# Mutating a minibinder against a TerB family protein

The target was a TerB family tellurite resistance protein from Bacteroidota, possibly a single domain of it.

Target sequence: MEQRDYLLREIEKMGVLIRAFFGIFSGTDNREVTEPAASLAELKSTMLSETGFDLDTFISLEEADKQDYISGFVGFNVLNVELLADLLTNISRQVDLPGRQTYLKAALHLYSLCNISDKTYVFARENKIHELTRLIESDGCV

Starting binder sequence: DEQFRKYKEQQTEFFTRLLERAERKYGKKFPEEIELFKALLKAMKETDDPAELKALDNAFLDVLKAIRAAN

This is the structural model for those sequences.
């Protein structure tokens, strides 16, 4: 199998996984997540087994080390990094998490990496960053 | 099986690079912790137990957090 085909397959696999879990966490505002911890655990387990990406490791790293960790996965092109940021934001809104602030800040960092990587101003992404910044501020304020 | 090998390779390669950075930054002030990191990385490379690998990954990150808090 050619190296180019491997890269495209890994990118597609990562994107399919992130979109599948994004659908679970964003598909219903009124849908009660009966087992939110189990859904998150399934996400972590599936990402780990299918790609080697360890979400717990990623979340616990400092920002510079987060970038290095992401860069070790060929499946994380700019589109998939933004999808991951979207997913983490949705998890934080839909599921009561220990360390919610850490997830929100990780999503913000991922959006920033997208801006650096493609060097393009994107109104939709800037709106996501703005909303996420407000969410982080309100979660940290009483 | 193949999934574990992929995870182990990715984590081992990443923690090797993390150890190199940690040694440059903290090696003079925290030499005992650097030796601990080296032992943890060696154990990561040798284990065939996924639960043990995960625990070793967490131990590495916990020690690093403690160094940063003490620095």
């Amino acid at each position: 199998m050619e190296q180019r085909d491997y890269l495209l397959r890994e990118i597609e696999k990562m994107g399919v996984l992130i979109r599948a879990f994004f659908g679970i966490f964003s598909g219903t505002d009124n849908r009660e997540v009966t087992e939110p911890a189990a859904s998150l655990a399934e996400l972590k387990s599936t990402m780990l087994s299918e790609t080697g990406f360890d979400l717990d490791t990623f979340i616990s790293l400092e920002e510079a080390d987060k970038q290095d960790y992401i860069s070790g996965f060929v499946g994380f092109n700019v589109l998939n990094v933004e999808l991951l940021a979207d997913l983490l934001t949705n998890i934080s809104r839909q599921v009561d998490l220990p360390g919610r602030q850490t997830y929100l800040k990780a999503a913000l960092h991922l959006y920033s990496l997208c801006n650096i990587s493609d060097k393009t101003y994107v109104f939709a992404r800037e709106n996501k960053i703005h909303e996420l910044t407000r969410l982080i501020e309100s979660d940290g304020c009483v | 099986d193949e999934q574990f090998r992929k995870y182990k390779e990715q984590q081992t390669e990443f923690f090797t690079r993390l150890l190199e950075r940690a040694e440059r930054k903290y090696g003079k002030k925290f030499p005992e912790e650097i030796e601990l990191f080296k032992a943890l990385l060696k154990a990561m490379k040798e284990t065939d137990d996924p639960a043990e690998l995960k625990a070793l990954d967490n131990a590495f990150l916990d020690v690093l957090k403690a160094i940063r808090a003490a620095n």

All structures and mutational effects described here were computed, and none was measured in the laboratory.

## Helices 1 and 3

Trial 1 made Q11A+L18G+R21Q in binder helix 1. Q11 had hydrogen-bonded to target T57 and Y69, L18 had grazed target D65, and R21 had formed salt bridges with target D65 and D68. The combination was predicted to diminish binding, so the starting design remained the baseline. No reliable bound structure emerged. Lost polar contacts and a helix-weakening glycine were both plausible causes.

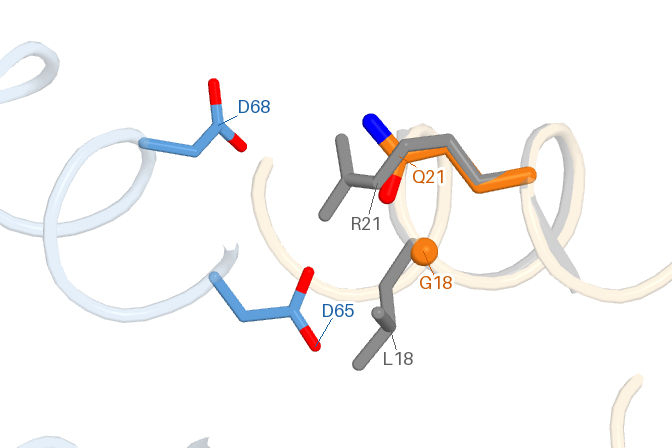
R21Q and L18G laid onto the earlier pose near target D65 and D68, with old side chains gray, new ones orange and target residues blue. Throughout, dashed lines are the polar contacts of just the one model drawn; some don't hold up in repeat predictions, and the text doesn't count them.

Trial 2 made L61P in helix 3, where the leucine had rested against target T57. This was predicted to be harmful, and the binder could not be placed with confidence. Proline lacks the backbone NH that a helix relies on, so it probably distorted the helix besides removing the leucine's contact.

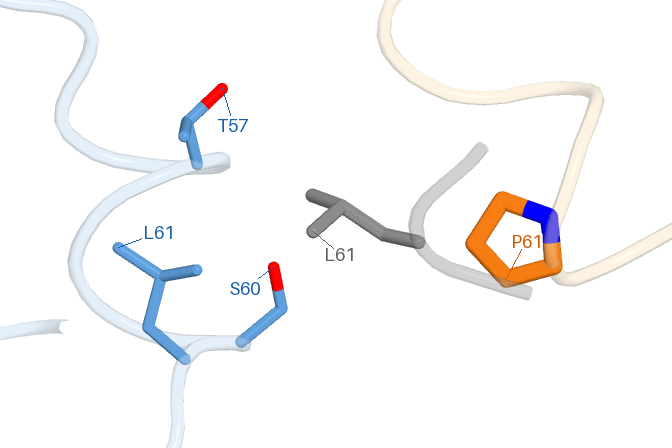
Binder L61P laid onto the earlier pose, beside target T57, S60 and L61.

In trial 3, Q3N+K54G replaced a glutamine lying against target S49 and a lysine paired with target D54 and D56. Binding was predicted to diminish, with no dependable pose to inspect. Removing a positive charge opposite these aspartates was a likely cost, though Q3N may have contributed.

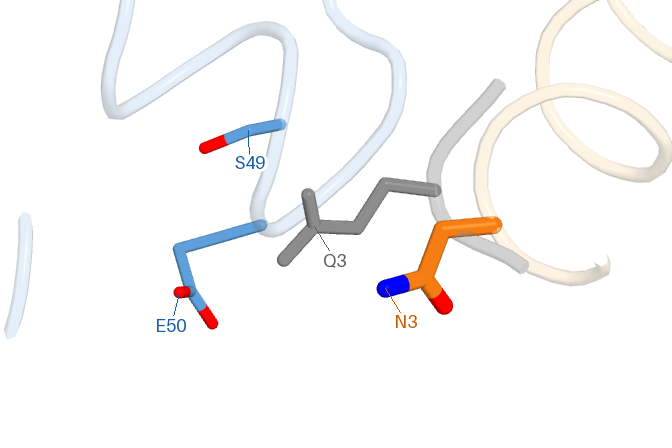
Q3N overlaid on the earlier pose, near target S49 and E50.

Trial 4 combined Y7A+Q11S+R17F. Y7 had packed against target L48 and D54 and hydrogen-bonded to the latter, Q11 had bonded to target T57 and Y69, and R17 had brushed target D68. The set was predicted to be harmful, and its contacts were uncertain. Alanine and serine may have been too short to reach the old partners, while phenylalanine offered an aspartate no complementary charge.

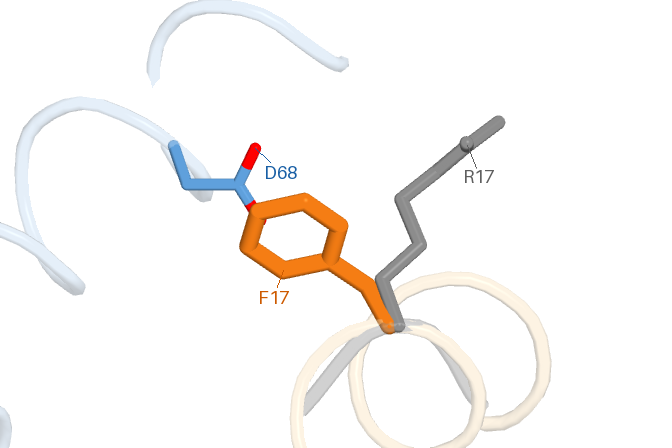
R17F overlaid on the earlier pose, near target D68.

Trial 5, Q11D+I67V, changed the same hydrogen-bonding glutamine and a helix 3 residue with no steady target contact. It was predicted to diminish binding and gave no trustworthy pose. Aspartate is shorter than glutamine and lacks its side-chain donor, and its charge may have been unwelcome near target D54. The share due to I67V was unknown.

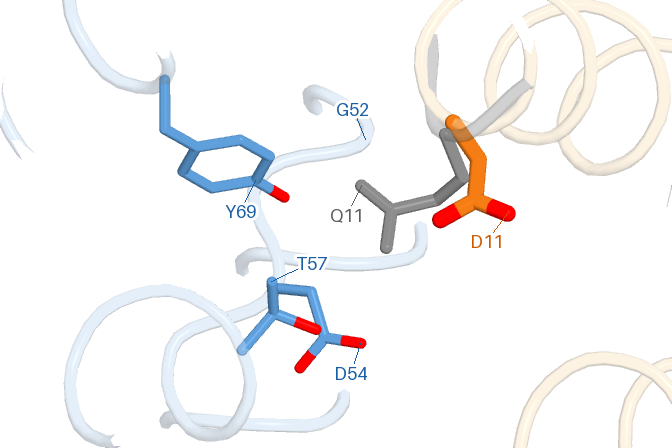
Q11D laid onto the earlier pose, among target G52, D54, T57 and Y69.

Trial 6 made Q3N+K6D. Q3 had touched target S49, while K6 had leaned on target T51, close to the like charge of target K13. The pair was predicted to be harmful, leaving the starting design still the baseline. Reversing the charge might have been expected to attract target K13, but no reliable pose was available to check. Lost lysine packing could have been responsible, as could Q3N, which trial 3 also carried.

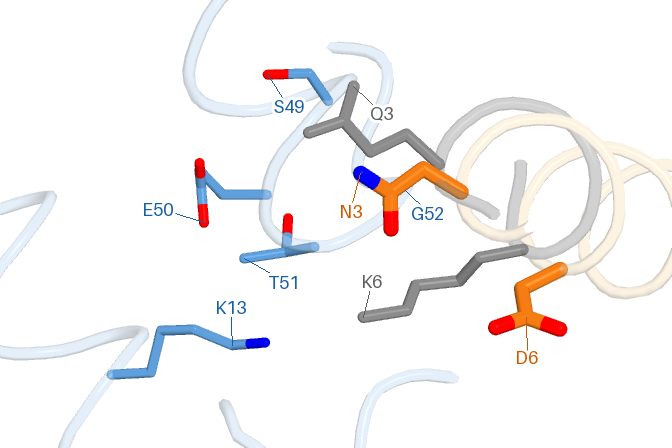
K6D and Q3N overlaid on the earlier pose, near target K13, S49 and T51.

## Positions facing target G72 and S60

Trial 7 made Q10R in helix 1, where the glutamine had lain against target F73. This single mutation was predicted to boost binding greatly and entered the baseline. R10 kept the F73 contact and added a hydrogen bond to the backbone of target G72. Arginine probably suited the site because its long stem can pack against a ring while its tip donates to backbone carbonyls. Elsewhere, binder D57 lost its close approach to the like-charged target D54, and binder L61 lost its packing against target T57.

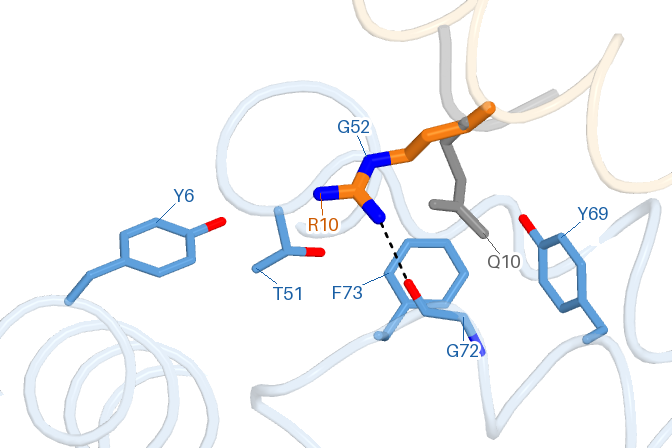
Q10R with surrounding target residues, including T51, G72 and F73.

Trial 8 introduced A43G+K65N, in helices 2 and 3, where neither old residue had touched the target consistently. The pair was predicted to be helpful, and both were carried forward. N65 hydrogen-bonded to the backbone of target S60, whereas G43 made no steady contact. Binder R10 switched its backbone bond from target G72 to T51, and binder Q11 and F15 gained packing against target Y69 and T57, respectively. The N65 bond was the most direct explanation, but neither mutation was tested alone.

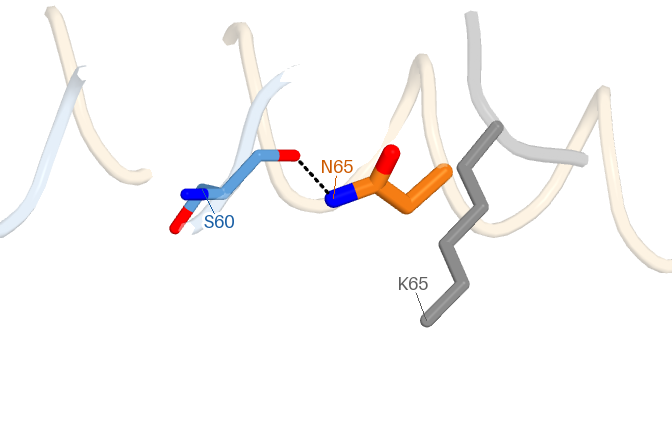
Binder K65N beside target S60.

Trial 9 made L18Q+L61S. In this baseline, binder L18 had rested on target D65, and binder L61 on target T57 and S60. Predicted binding diminished sharply, and the variant had no dependable pose. Exchanging both leucines for polar residues probably removed useful packing, since even polar target residues offer carbon surfaces to lean on.

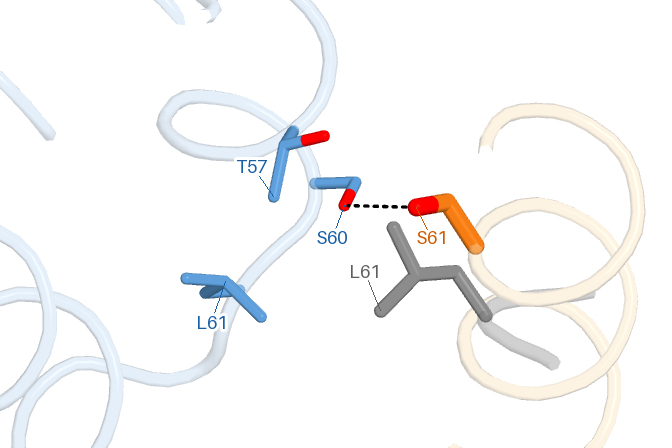
Binder L61S near target T57, S60 and L61.

## The patch around target Y69 and the supporting helices

Trial 10 tested F14I in helix 1, where the ring had covered target L61, D68 and Y69. The mutation was predicted to be harmless but no real gain, and was not kept. I14 packed against target T57 and Y69. Binder R10, L18 and K54 gained packing, while R10 lost its bond to target T51 and binder Q11 lost its contacts with target Y69. These changes may have roughly cancelled.

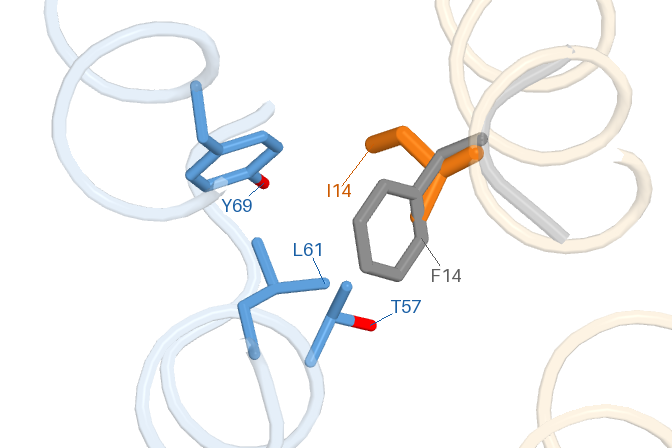
F14I near target T57, L61 and Y69, with the old binder laid onto the new pose.

Trial 11, F14V+A59S, replaced the same ring along with a helix 3 alanine that lacked steady target contact. Together they were predicted to boost binding and became the baseline. V14 touched target L61 and Y69, and S59 stayed off the interface. Binder R10 gained packing against target Y69 and moved its backbone bond from target T51 to G72. Binder L18 reached target L61, although Q11 lost its hydrogen bond to target Y69. A smaller side chain may have let its neighbours settle closer, but an indirect effect of A59S was also possible.

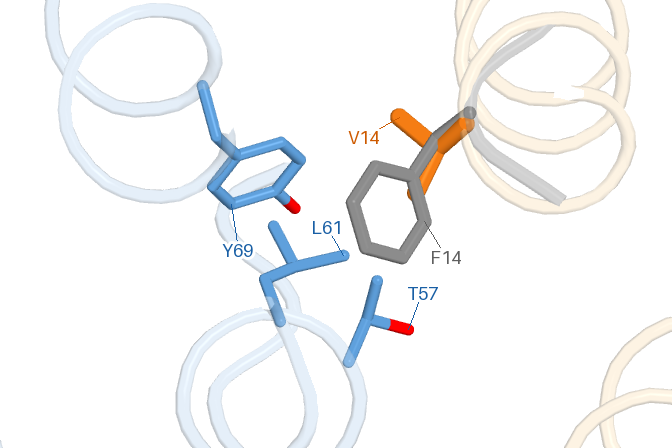
F14V near target T57, L61 and Y69, with the old binder overlaid on the new pose.

Trial 12 made F37L at a helix 2 position with no lasting target contact. It was predicted to be harmful and was dropped. L37 did not engage the target either, and a new salt bridge between binder K25 and target E62 did not explain the decline.

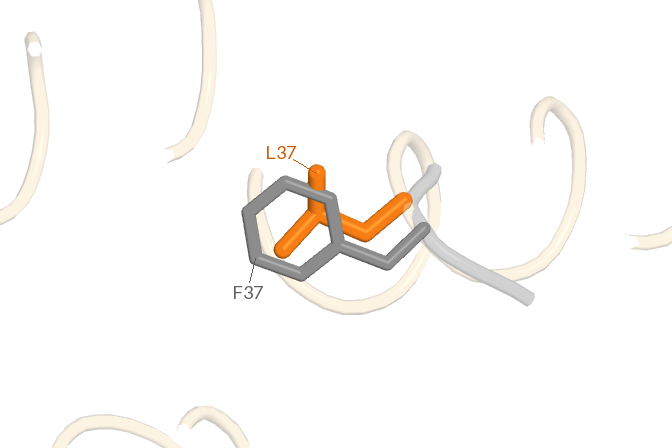
F37L, with no target residue close enough to be drawn.

Trial 13 combined Y7N+V14F+D57T. Y7 had touched target L48 and hydrogen-bonded to target D54, V14 had contacted target L61 and Y69, and D57 had again sat near the negative charge of target D54. The trio was predicted to be helpful and formed the new baseline.

N7 hydrogen-bonded to the backbone of target L48 and G52, the restored F14 regained target D68, and binder T57 only skimmed target D54 and T57. Binder R10 now bonded to the backbone of both target T51 and G72, though it lost its packing against target Y69, and binder Q11 lost its bond to target T57. Better backbone bonding and relief of charge repulsion were plausible reasons, but the three mutations could not be credited separately.

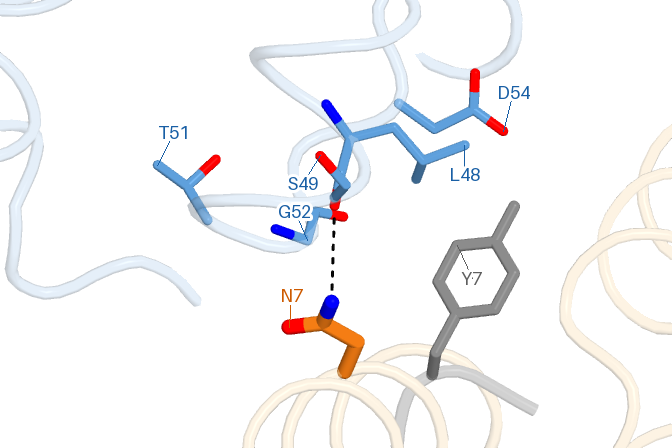
Y7N among target L48, S49, T51, G52 and D54.

## The interface arginines and their neighbours

Trial 14 made R10Q+L18Y+R68I. R10 had held the backbone of target T51 and G72 while lying against F73, L18 had touched target D65, and R68 had rested on target E62. The set was predicted to diminish binding greatly, and no reliable complex was modelled. Undoing Q10R was the leading suspect, given trial 7, though the bulky tyrosine or the lost charge near target E62 could have added to the damage.

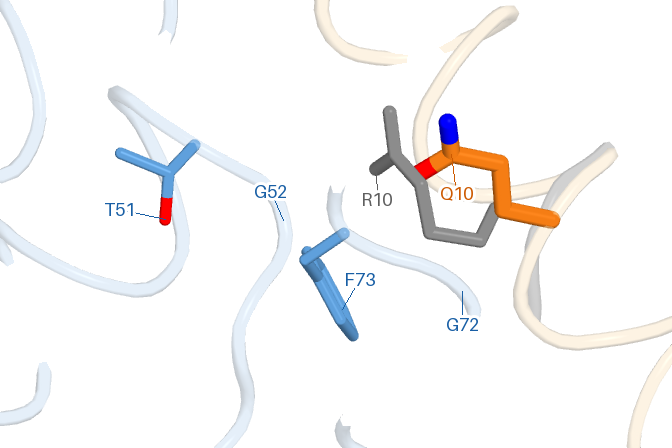
R10Q laid onto the earlier pose, near target T51, G52, G72 and F73.

In trial 15, L18M+R21F+R68H changed the same partners of target D65 and E62, along with the arginine that had formed salt bridges to target D65 and D68. This was predicted to be very harmful, with the binder's placement left uncertain. Phenylalanine is uncharged and histidine mostly so at neutral pH, so the binder probably lost much of its attraction to this acidic patch.

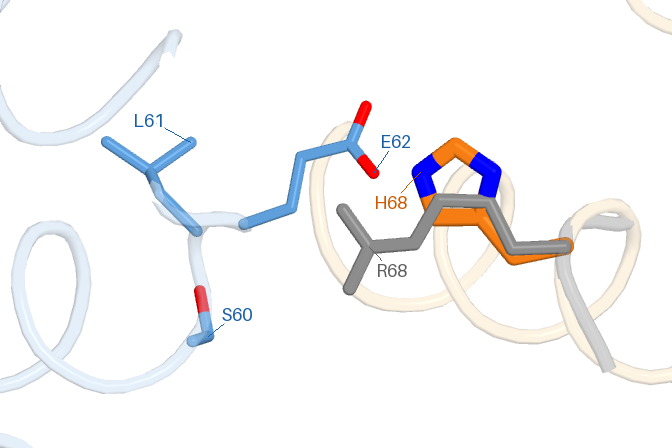
Binder R68H overlaid on the earlier pose, near target S60, L61 and E62.

## Positions set back from the interface

Trial 16 made K8R+F37L, in helices 1 and 2, where neither residue had a steady target partner. Predicted binding was essentially unchanged, and the baseline stayed. Neither new residue engaged the target. F37L had been predicted to be harmful in trial 12, so either K8R or the altered baseline may have offset it, and the contacts did not show which.

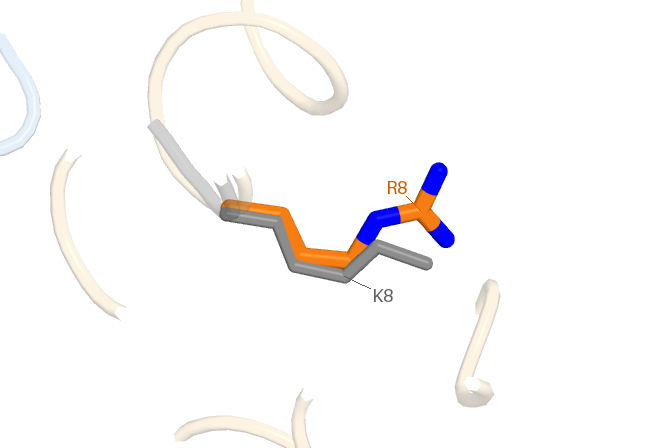
K8R, with no target residue near enough to be drawn.

Trial 17, F30Y+V63I, altered a loop residue and a helix 3 residue, both without persistent target contact. The pair was predicted to be harmless, with no clear benefit, and was not adopted. Y30 and I63 also stayed off the interface, and such conservative exchanges were probably easy for the fold to accommodate.

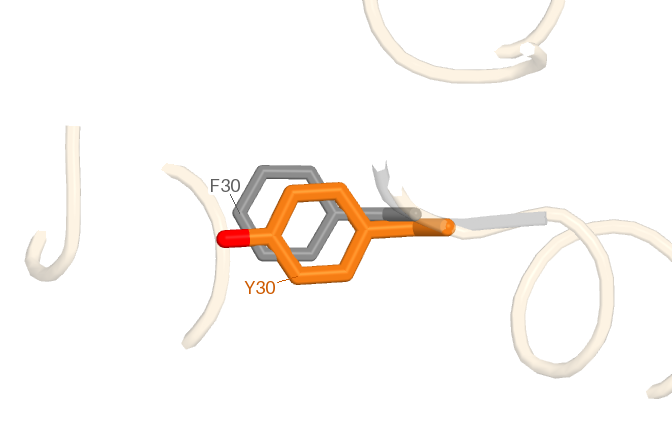
F30Y, with no target residue within drawing range.

## The whole interface

The best design came from trial 13 and carried Y7N+Q10R+A43G+D57T+A59S+K65N, with position 14 back at phenylalanine. It was predicted to bind far better than the start, and its interface was modelled with confidence.

Final binder sequence: DEQFRKNKERQTEFFTRLLERAERKYGKKFPEEIELFKALLKGMKETDDPAELKALTNSFLDVLNAIRAAN

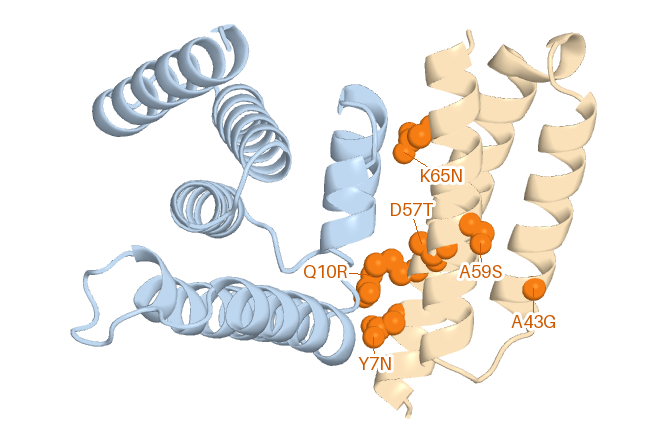
The whole final complex, with the target pale blue, the binder pale orange and side chains that differ from the start as orange spheres.

The predictions favored a helix 1 that hydrogen-bonded to the target's backbone. Arginine at binder position 10, reaching target T51 and G72 while lying against F73, had the clearest support. Asparagines at binder positions 7 and 65 made further backbone bonds, although each arrived with other mutations. Binder position 14 accepted hydrophobic side chains of different sizes against target Y69, and the favored designs retained Q11, L18 and L61.

Against the target's acidic residues, the predictions favored positive or neutral side chains: binder K54 by target D54 and D56, R17 by target D68, R21 by target D65 and D68, R68 by target E62, and perhaps an uncharged residue at binder position 57. They disfavored proline at binder position 61 and combinations that shortened Q3 or Q11, made the interface leucines polar, or stripped away those positive charges.